# Mutating a nanobody against a PemK/MazF toxin

The target is a type II toxin-antitoxin system PemK/MazF family toxin from a Verrucomicrobiota bacterium.

Target sequence: MRLELFSSVREGDQPNLVCLQNSKLTALPTVLVCPLKESMAMTPLRVRFSLGGKDWVVACDLLRPIHRQGLRPMGYLDEKTSVEIVQTFLRILPGPFAEAGLRPGFRYERRGR

Starting nanobody, numbered sequentially along the chain: QVQLQESGGGLVQAGGSLRLSCKASGITLSKNTTTWYRQAPGKERELVALIKPDGDTDTVDSVKGRFTISRDNVQNTVYLEMNNLKPEDTAVYYCNAFDVDSMREYWGQGTQVTVSS

Predicted complex (target, then binder):
């Protein structure tokens, strides 16, 4: 799976938000997003990755809902980076989801009830 | 080195049809989202249709049922088939692609579509 990238800036040519919302939830008027920046302070809830000759950081701890109206869709992160971001985000959730996010390389494939 | 080349624009009577093409080099369109935008004089650029890497498409309501976006992976080309054209469809149409490998957005030069009443 690949996480969608948005821009909240009308004239920018780079994304500044990563969408963590399940792509099948298309009817909802809001989406859950995290900031994507070339630089920010690192914490265990933030993911740094290199792409396009630059370093990028996603702050999973700064998750927020934003109305779809006003977001410009830009594209999708690669699968490896997307999985790492989701795994890091899972550490925010209580119970077994937090433990799943702490395991290196773990992918959560259990169908929920 | 990424280039997007639009073609297929022109002058057409209302009710007519056009097919726009966006041929890409330096970027693989089947790996990336490709979007058609349009901009009429004095108006802001608006999204018209997009096609995702998995082939899923989305179109704005004002052109739904009239415009169809598609991709030819062998030719590395995205198309916009425009049917039942109306004067309000008059605009410059731009091809846009986001390249995940460079984390950059690229634009074509645009092609003019003019629909006369």
């Amino acid at each position: 799976m690949r996480l969608e990238l948005f821009s909240s800036v009308r004239e920018g040519d780079q994304p500044n938000l990563v969408c963590l919302q399940n792509s099948k939830l298309t009817a909802l008027p809001t989406v859950l997003v995290c900031p994507l920046k070339e630089s920010m302070a690192m914490t265990p809830l933030r993911v740094r990755f290199s792409l396009g000759g630059k370093d990028w950081v996603v702050a999973c701890d700064l998750l927020r809902p934003i109305h779809r109206q006003g977001l410009r869709p830009m594209g999708y992160l690669d699968e490896k980076t997307s999985v790492e971001i989701v795994q890091t985000f899972l550490r925010i959730l209580p119970g077994p989801f937090a433990e799943a996010g702490l395991r290196p390389g773990f992918r959560y494939e259990r169908r929920g009830r | 080195q990424v280039q997007l080349q639009e073609s297929g624009g022109g002058l057409v009577q209302a009710g007519g049809s056009l097919r726009l093409s966006c041929k890409a080099s330096g970027i693989t369109l089947s790996k990336n989202t490709t979007t058609w935008y349009r901009q009429a004089p004095g108006k802001e650029r608006e999204l018209v249709a997009l096609i995702k890497p998995d082939g899923d498409t989305d179109t704005v309501d004002s052109v739904k049922g009239r415009f169809t976006i598609s991709r030819d992976n062998v030719q590395n080309t995205v198309y916009l088939e425009m049917n039942n054209l109306k004067p309000e469809d008059t605009a410059v149409y731009y091809c846009n692609a986001f390249d995940v490998d460079s984390m950059r957005e690229y634009w074509g030069q645009g092609t003019q579509v003019t629909v006369s009443s």

All structures and effects on binding described here come from computation, not from experiment.

## 1. E105Y

E105Y, in the nanobody's CDR3, is predicted to diminish binding sharply. The original glutamate forms a salt bridge with target R72, rests against D13 and M74, and makes a backbone hydrogen bond with D13. With tyrosine, no reliable complex emerges, plausibly because a bulky, neutral ring cannot replace the charge pairing.

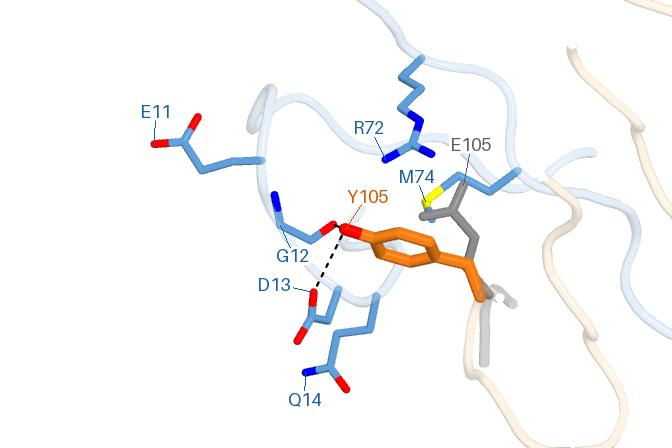
E105Y near target D13, R72 and M74, with the old side chain gray, the new one orange and target residues blue. Throughout, dashed lines are the polar contacts of just the one model drawn; the description keeps to bonds found in a majority of the models.

## 2. T33I + V100I

Predicted binding diminishes with T33I + V100I. In the baseline, T33 in CDR1 skims target M74, G75 and Y76, while V100 in CDR3 leans on target L77. The variant cannot be placed with confidence. The larger side chains may crowd this surface, though either could be responsible.

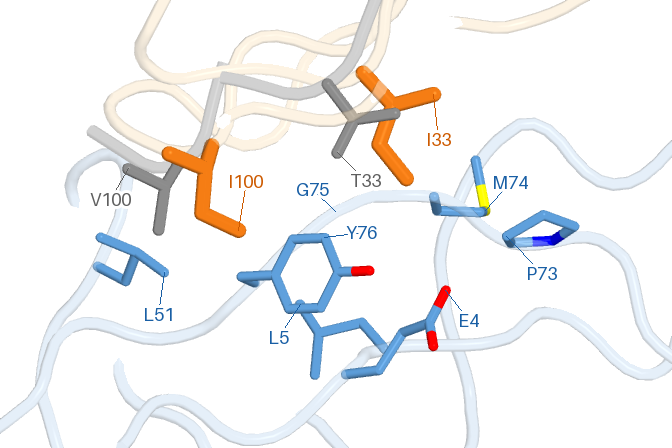
T33I and V100I beside target L5, M74, G75 and Y76.

## 3. D58E + S102K

D58E + S102K is predicted to boost binding and becomes the baseline. The new side chains do little directly: E58 in CDR2 grazes target P73, and K102 in CDR3 brushes target G52, as serine did.

Elsewhere, nanobody Y37 gains a hydrogen bond to target R72, and nanobody V100 settles against target G75. Nanobody K52 trades its contacts with target Y76 for a salt bridge to E4, while framework L47 leaves target P73. This rearrangement may explain the gain, but neither mutation can be credited alone.

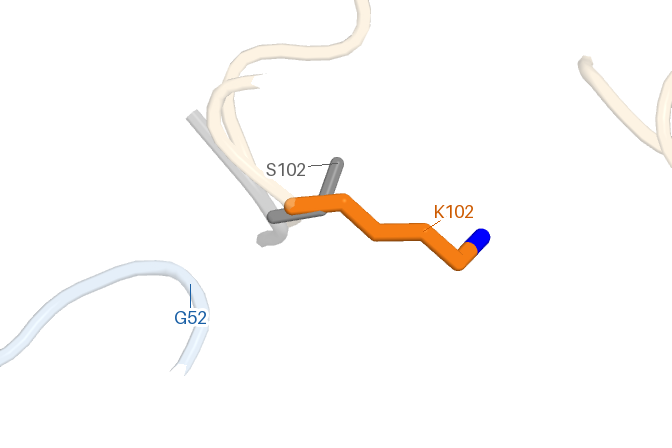
S102K next to target G52.

## 4. F98Y + E105K

The CDR3 pair F98Y + E105K diminishes modelled binding. Either ring at position 98 lies against target P15 and M74. Lysine at 105 still touches target D13 and removes a like-charge pairing there, but gives up the salt bridge to R72. That loss may outweigh a new hydrogen bond between nanobody D54 and target Y76.

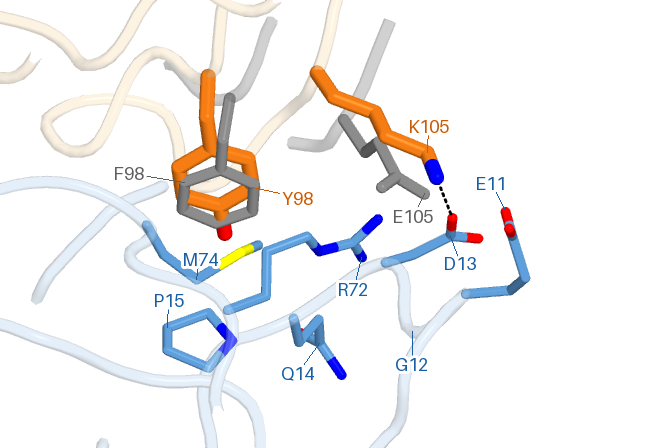
F98Y and E105K among target D13, P15, R72 and M74.

## 5. L50I + M103E

With L50I + M103E, predicted binding falls steeply, leaving no dependable pose. L50 in CDR2 normally meets target P73. M103 in CDR3 nestles against target P15, L51 and W56 and has a backbone hydrogen bond to Q14. Burying a charge in that greasy patch is probably costly, although the branching change at 50 may contribute.

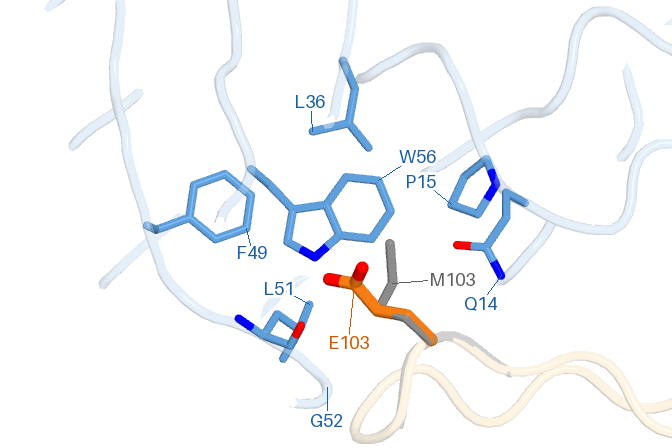
M103E laid onto the baseline's pose, near target P15, L51 and W56.

## 6. N32V + D101N

N32V + D101N boosts computed binding, and both mutations are carried forward. Position 32 in CDR1 has no lasting target contact before or after. Position 101 in CDR3 keeps its main-chain hydrogen bond with target G52 while shedding a negative charge. Framework L47 gains contact with target R10, but the contacts do not clearly explain the improvement.

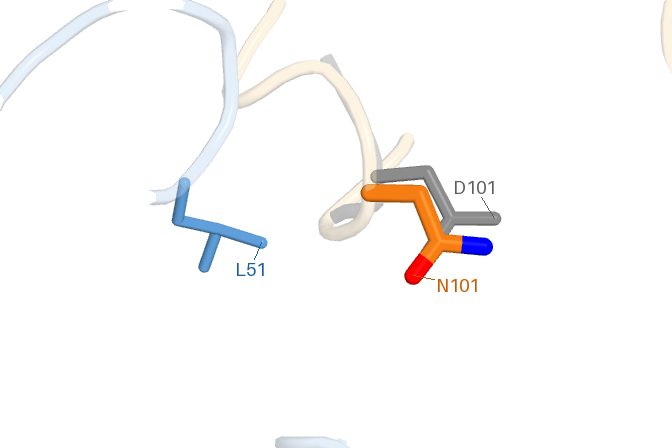
D101N near target L51.

## 7. K52N + N96T

K52N + N96T is expected to diminish binding greatly. In the baseline, K52 in CDR2 pairs with target E4 and lies along P73, while N96 in CDR3 hydrogen-bonds to target R72. The variant has no convincing pose. Asparagine lacks lysine's charge and reach, and threonine may be too short to reach the arginine.

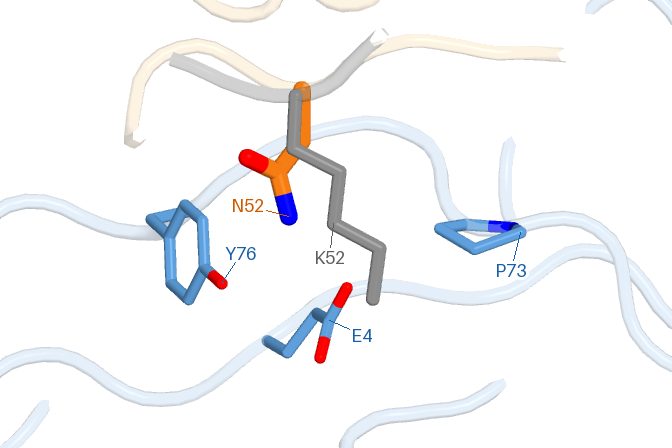
K52N with target E4, P73 and Y76.

## 8. N96W + M103V

A large drop in predicted binding follows N96W + M103V in CDR3. Tryptophan touches target M74 but forfeits the hydrogen bond to R72. Valine still reaches target L51 and W56, yet loses P15 and the backbone bond to Q14.

Framework Y37 also loses its hold on target R10 and R72. New contacts, from nanobody E44 to target R10 and nanobody V100 to target L51, apparently cannot compensate.

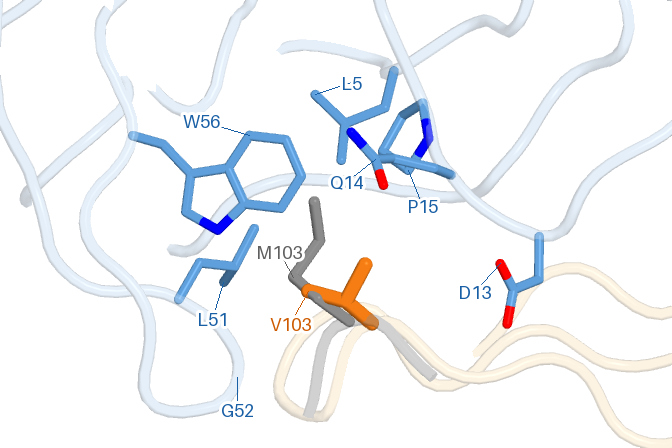
M103V beside target Q14, P15, L51 and W56.

## 9. P53S + V100L

P53S + V100L is predicted to diminish binding. Position 53 in CDR2 only grazes target Y76 either way. Leucine at 100 keeps valine's contacts with target L5, G75 and Y76 and adds L51 and M74. However, nanobody N101 loses its backbone bond to target G52, so the extra packing may come at the price of shifting CDR3.

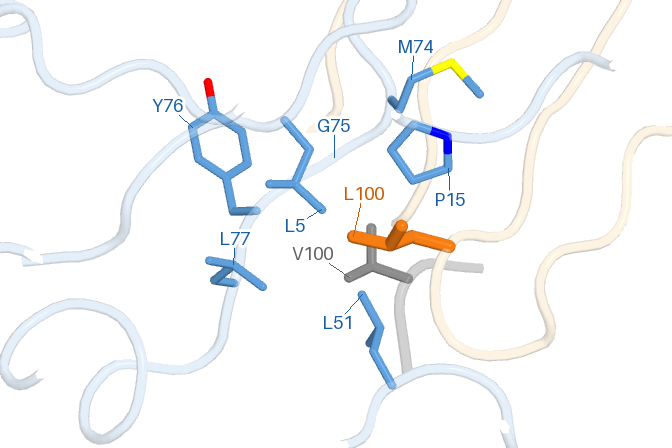
V100L among target L5, L51, M74, G75 and Y76.

## 10. F98M + V100Q

F98M + V100Q strongly diminishes computed binding, and no trustworthy complex forms. These CDR3 positions normally cover largely nonpolar ground: target P15 and M74 for F98, and target L5, G75 and Y76 for V100. Exchanging a flat ring for a flexible chain while adding a polar amide probably suits that surface poorly.

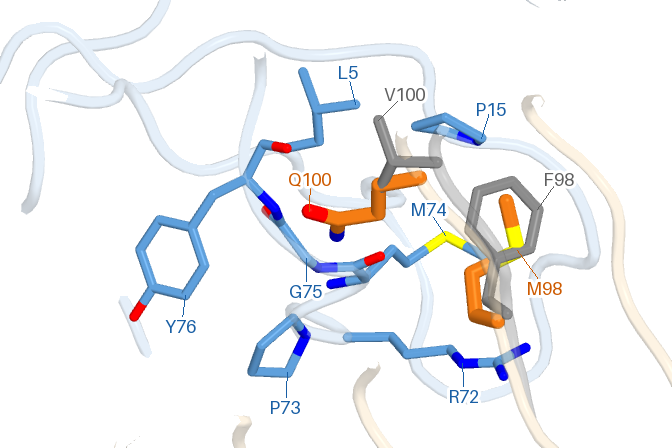
F98M and V100Q laid onto the baseline's pose, near target L5, P15, M74 and G75.

## 11. N96W + F98I

Binding is predicted to be far weaker with N96W + F98I, whose placement is uncertain. The pair replaces the CDR3 amide that bonds to target R72 and the ring that covers target P15 and M74. Both newcomers are hydrophobic, which suggests that greasiness cannot substitute for shape and hydrogen bonding here.

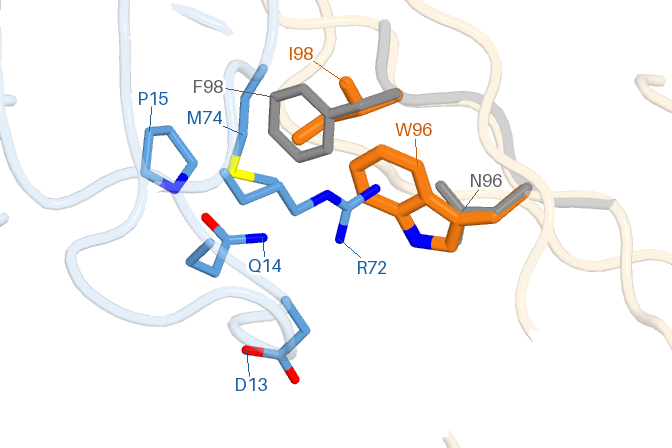
N96W and F98I laid onto the baseline's pose, beside target P15, R72 and M74.

## 12. T35N + F98S

T35N + F98S diminishes expected binding severely, with no reliable pose. T35 in CDR1 makes only glancing contact with target R72, whereas nanobody F98 sits against target P15 and M74. Shrinking that ring to a small, polar serine seems the likelier cause, though the mutations are not tested separately.

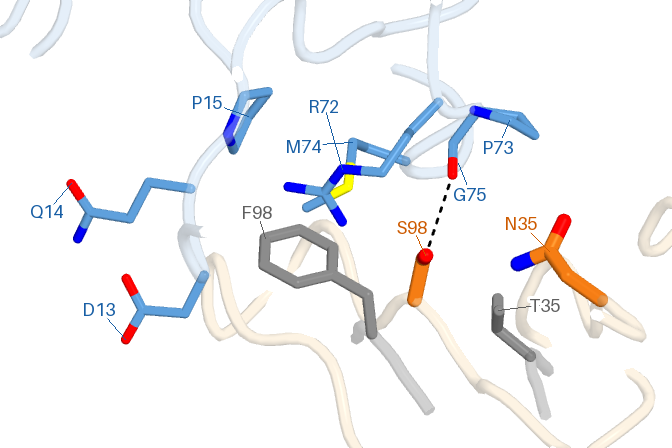
T35N and F98S near target P15, R72 and M74.

## 13. T33V

T33V is predicted to boost binding and joins the baseline. Threonine at this CDR1 position only skims target P73, M74 and G75, while valine packs against P73 and M74. Swapping a hydroxyl for a methyl at nearly the same size probably suits these nonpolar neighbors. The larger isoleucine in variant 2 may have fitted less well, but V100I clouds that comparison.

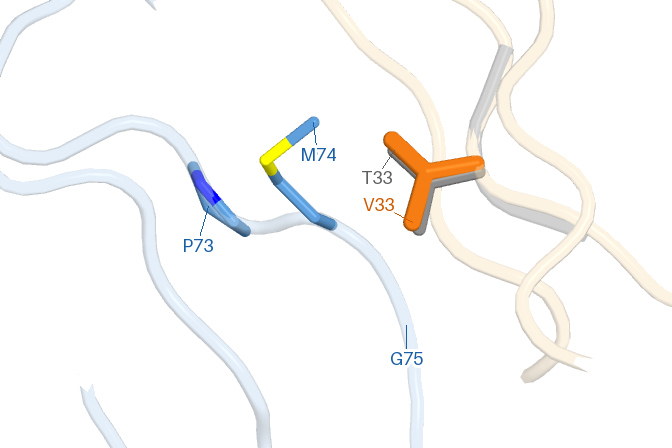
T33V beside target P73, M74 and G75.

## 14. K52L + F98Y

K52L + F98Y diminishes modelled binding by a wide margin and leaves the pose unresolved. Leucine in CDR2 cannot reproduce lysine's salt bridge with target E4. Tyrosine at 98 preserved contact with target P15 and M74 in variant 4, so the missing charge at 52 is the stronger suspect.

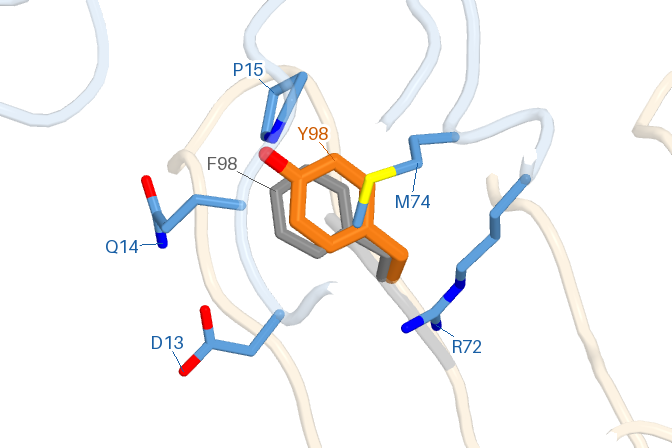
F98Y laid onto the baseline's pose, near target D13, P15 and M74.

## 15. K52S + F98Q

Predicted binding drops heavily with K52S + F98Q, again without a credible pose. The baseline's lysine engages target E4 and P73, and its phenylalanine covers target P15 and M74. Neutral, polar replacements probably sacrifice both the charge pairing and much of the packing.

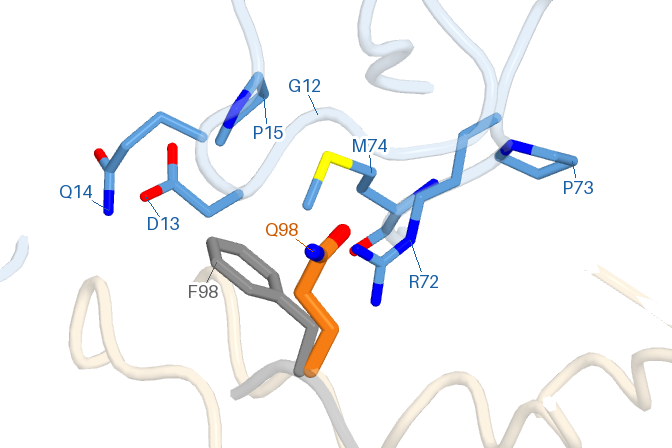
F98Q among target D13, P15, R72 and M74.

## 16. V100A

V100A leaves predicted binding about the same, so the baseline keeps valine. Alanine retains contact with target G75 but not L5. The backbone bonds from nanobody N101 and M103 to target G52 and Q14 also disappear. The contacts do not explain why this costs so little, but this CDR3 position appears to tolerate a smaller side chain.

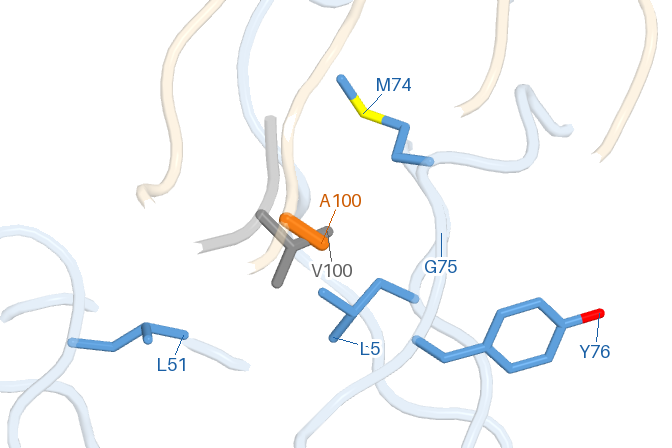
V100A near target L5 and G75.

## 17. T35V + K102R

With T35V + K102R, computed binding is essentially unchanged, and neither mutation is kept. Position 35 in CDR1 still just brushes target R72, as position 102 in CDR3 does target G52. Such marginal contacts may explain the tolerance, although nanobody M103 loses its backbone bond to target Q14.

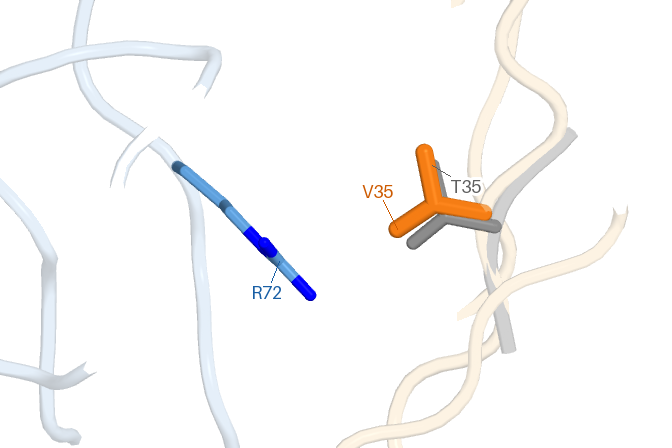
T35V next to target R72.

## 18. F98Y + N101H

F98Y + N101H, in CDR3, is predicted to diminish binding greatly. Both positions keep their contacts and add more: tyrosine packs against target D13 and bonds to its backbone, while histidine touches target L51 and bonds to the backbone of Y76. Nanobody D54 and V100 gain contacts too.

Meanwhile, nanobody Y37 stops packing against target R72, and nanobody M103 loses its bond to target Q14. These losses do not readily explain so large a drop, a reminder that extra contacts need not improve a design.

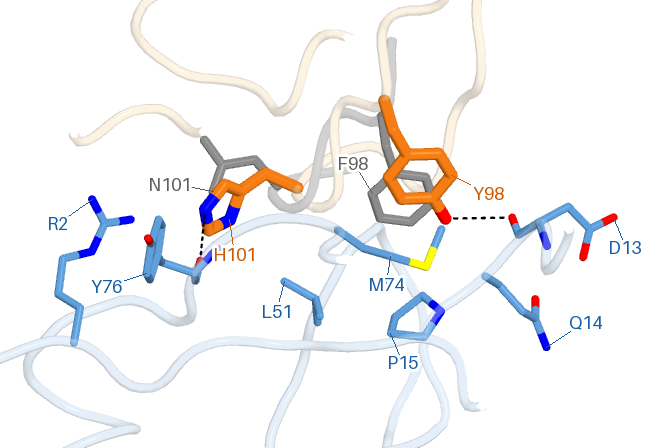
F98Y and N101H among target D13, P15, L51, M74 and Y76.

## What this target wants from a binder

The best design carries N32V + T33V + D58E + D101N + S102K. It has a confidently modelled interface and is predicted to bind far better than the starting nanobody.

Final sequence: QVQLQESGGGLVQAGGSLRLSCKASGITLSKVVTTWYRQAPGKERELVALIKPDGDTETVDSVKGRFTISRDNVQNTVYLEMNNLKPEDTAVYYCNAFDVNKMREYWGQGTQVTVSS

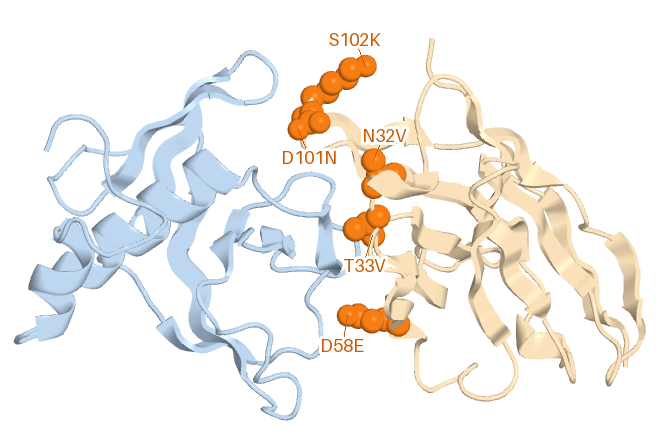
The final complex, with the target pale blue, the nanobody pale orange and side chains that differ from the start as orange spheres.

The predictions favor close-fitting nonpolar side chains: F98 on target P15 and M74, M103 on target P15, L51 and W56, and L50 on target P73. Valine at 33, against target P73 and M74, is the only gain traced to a single mutation. Position 100, over target G75, does best with a small residue such as valine or alanine.

They also favor specific polar partners. Target R72 takes a salt bridge from nanobody E105 and hydrogen bonds from Y37 and N96. Target E4 pairs with the positive charge of nanobody K52, and target G52 with the backbone of nanobody N101.

The predictions argue against removing the charges at 52 and 105, putting polar groups into the hydrophobic contacts, or adding bulk at 96 and 100. Every variant that replaces F98 also fares worse, even with tyrosine. Most of these warnings come from paired mutations, so they are firmer for the combinations than for any one residue.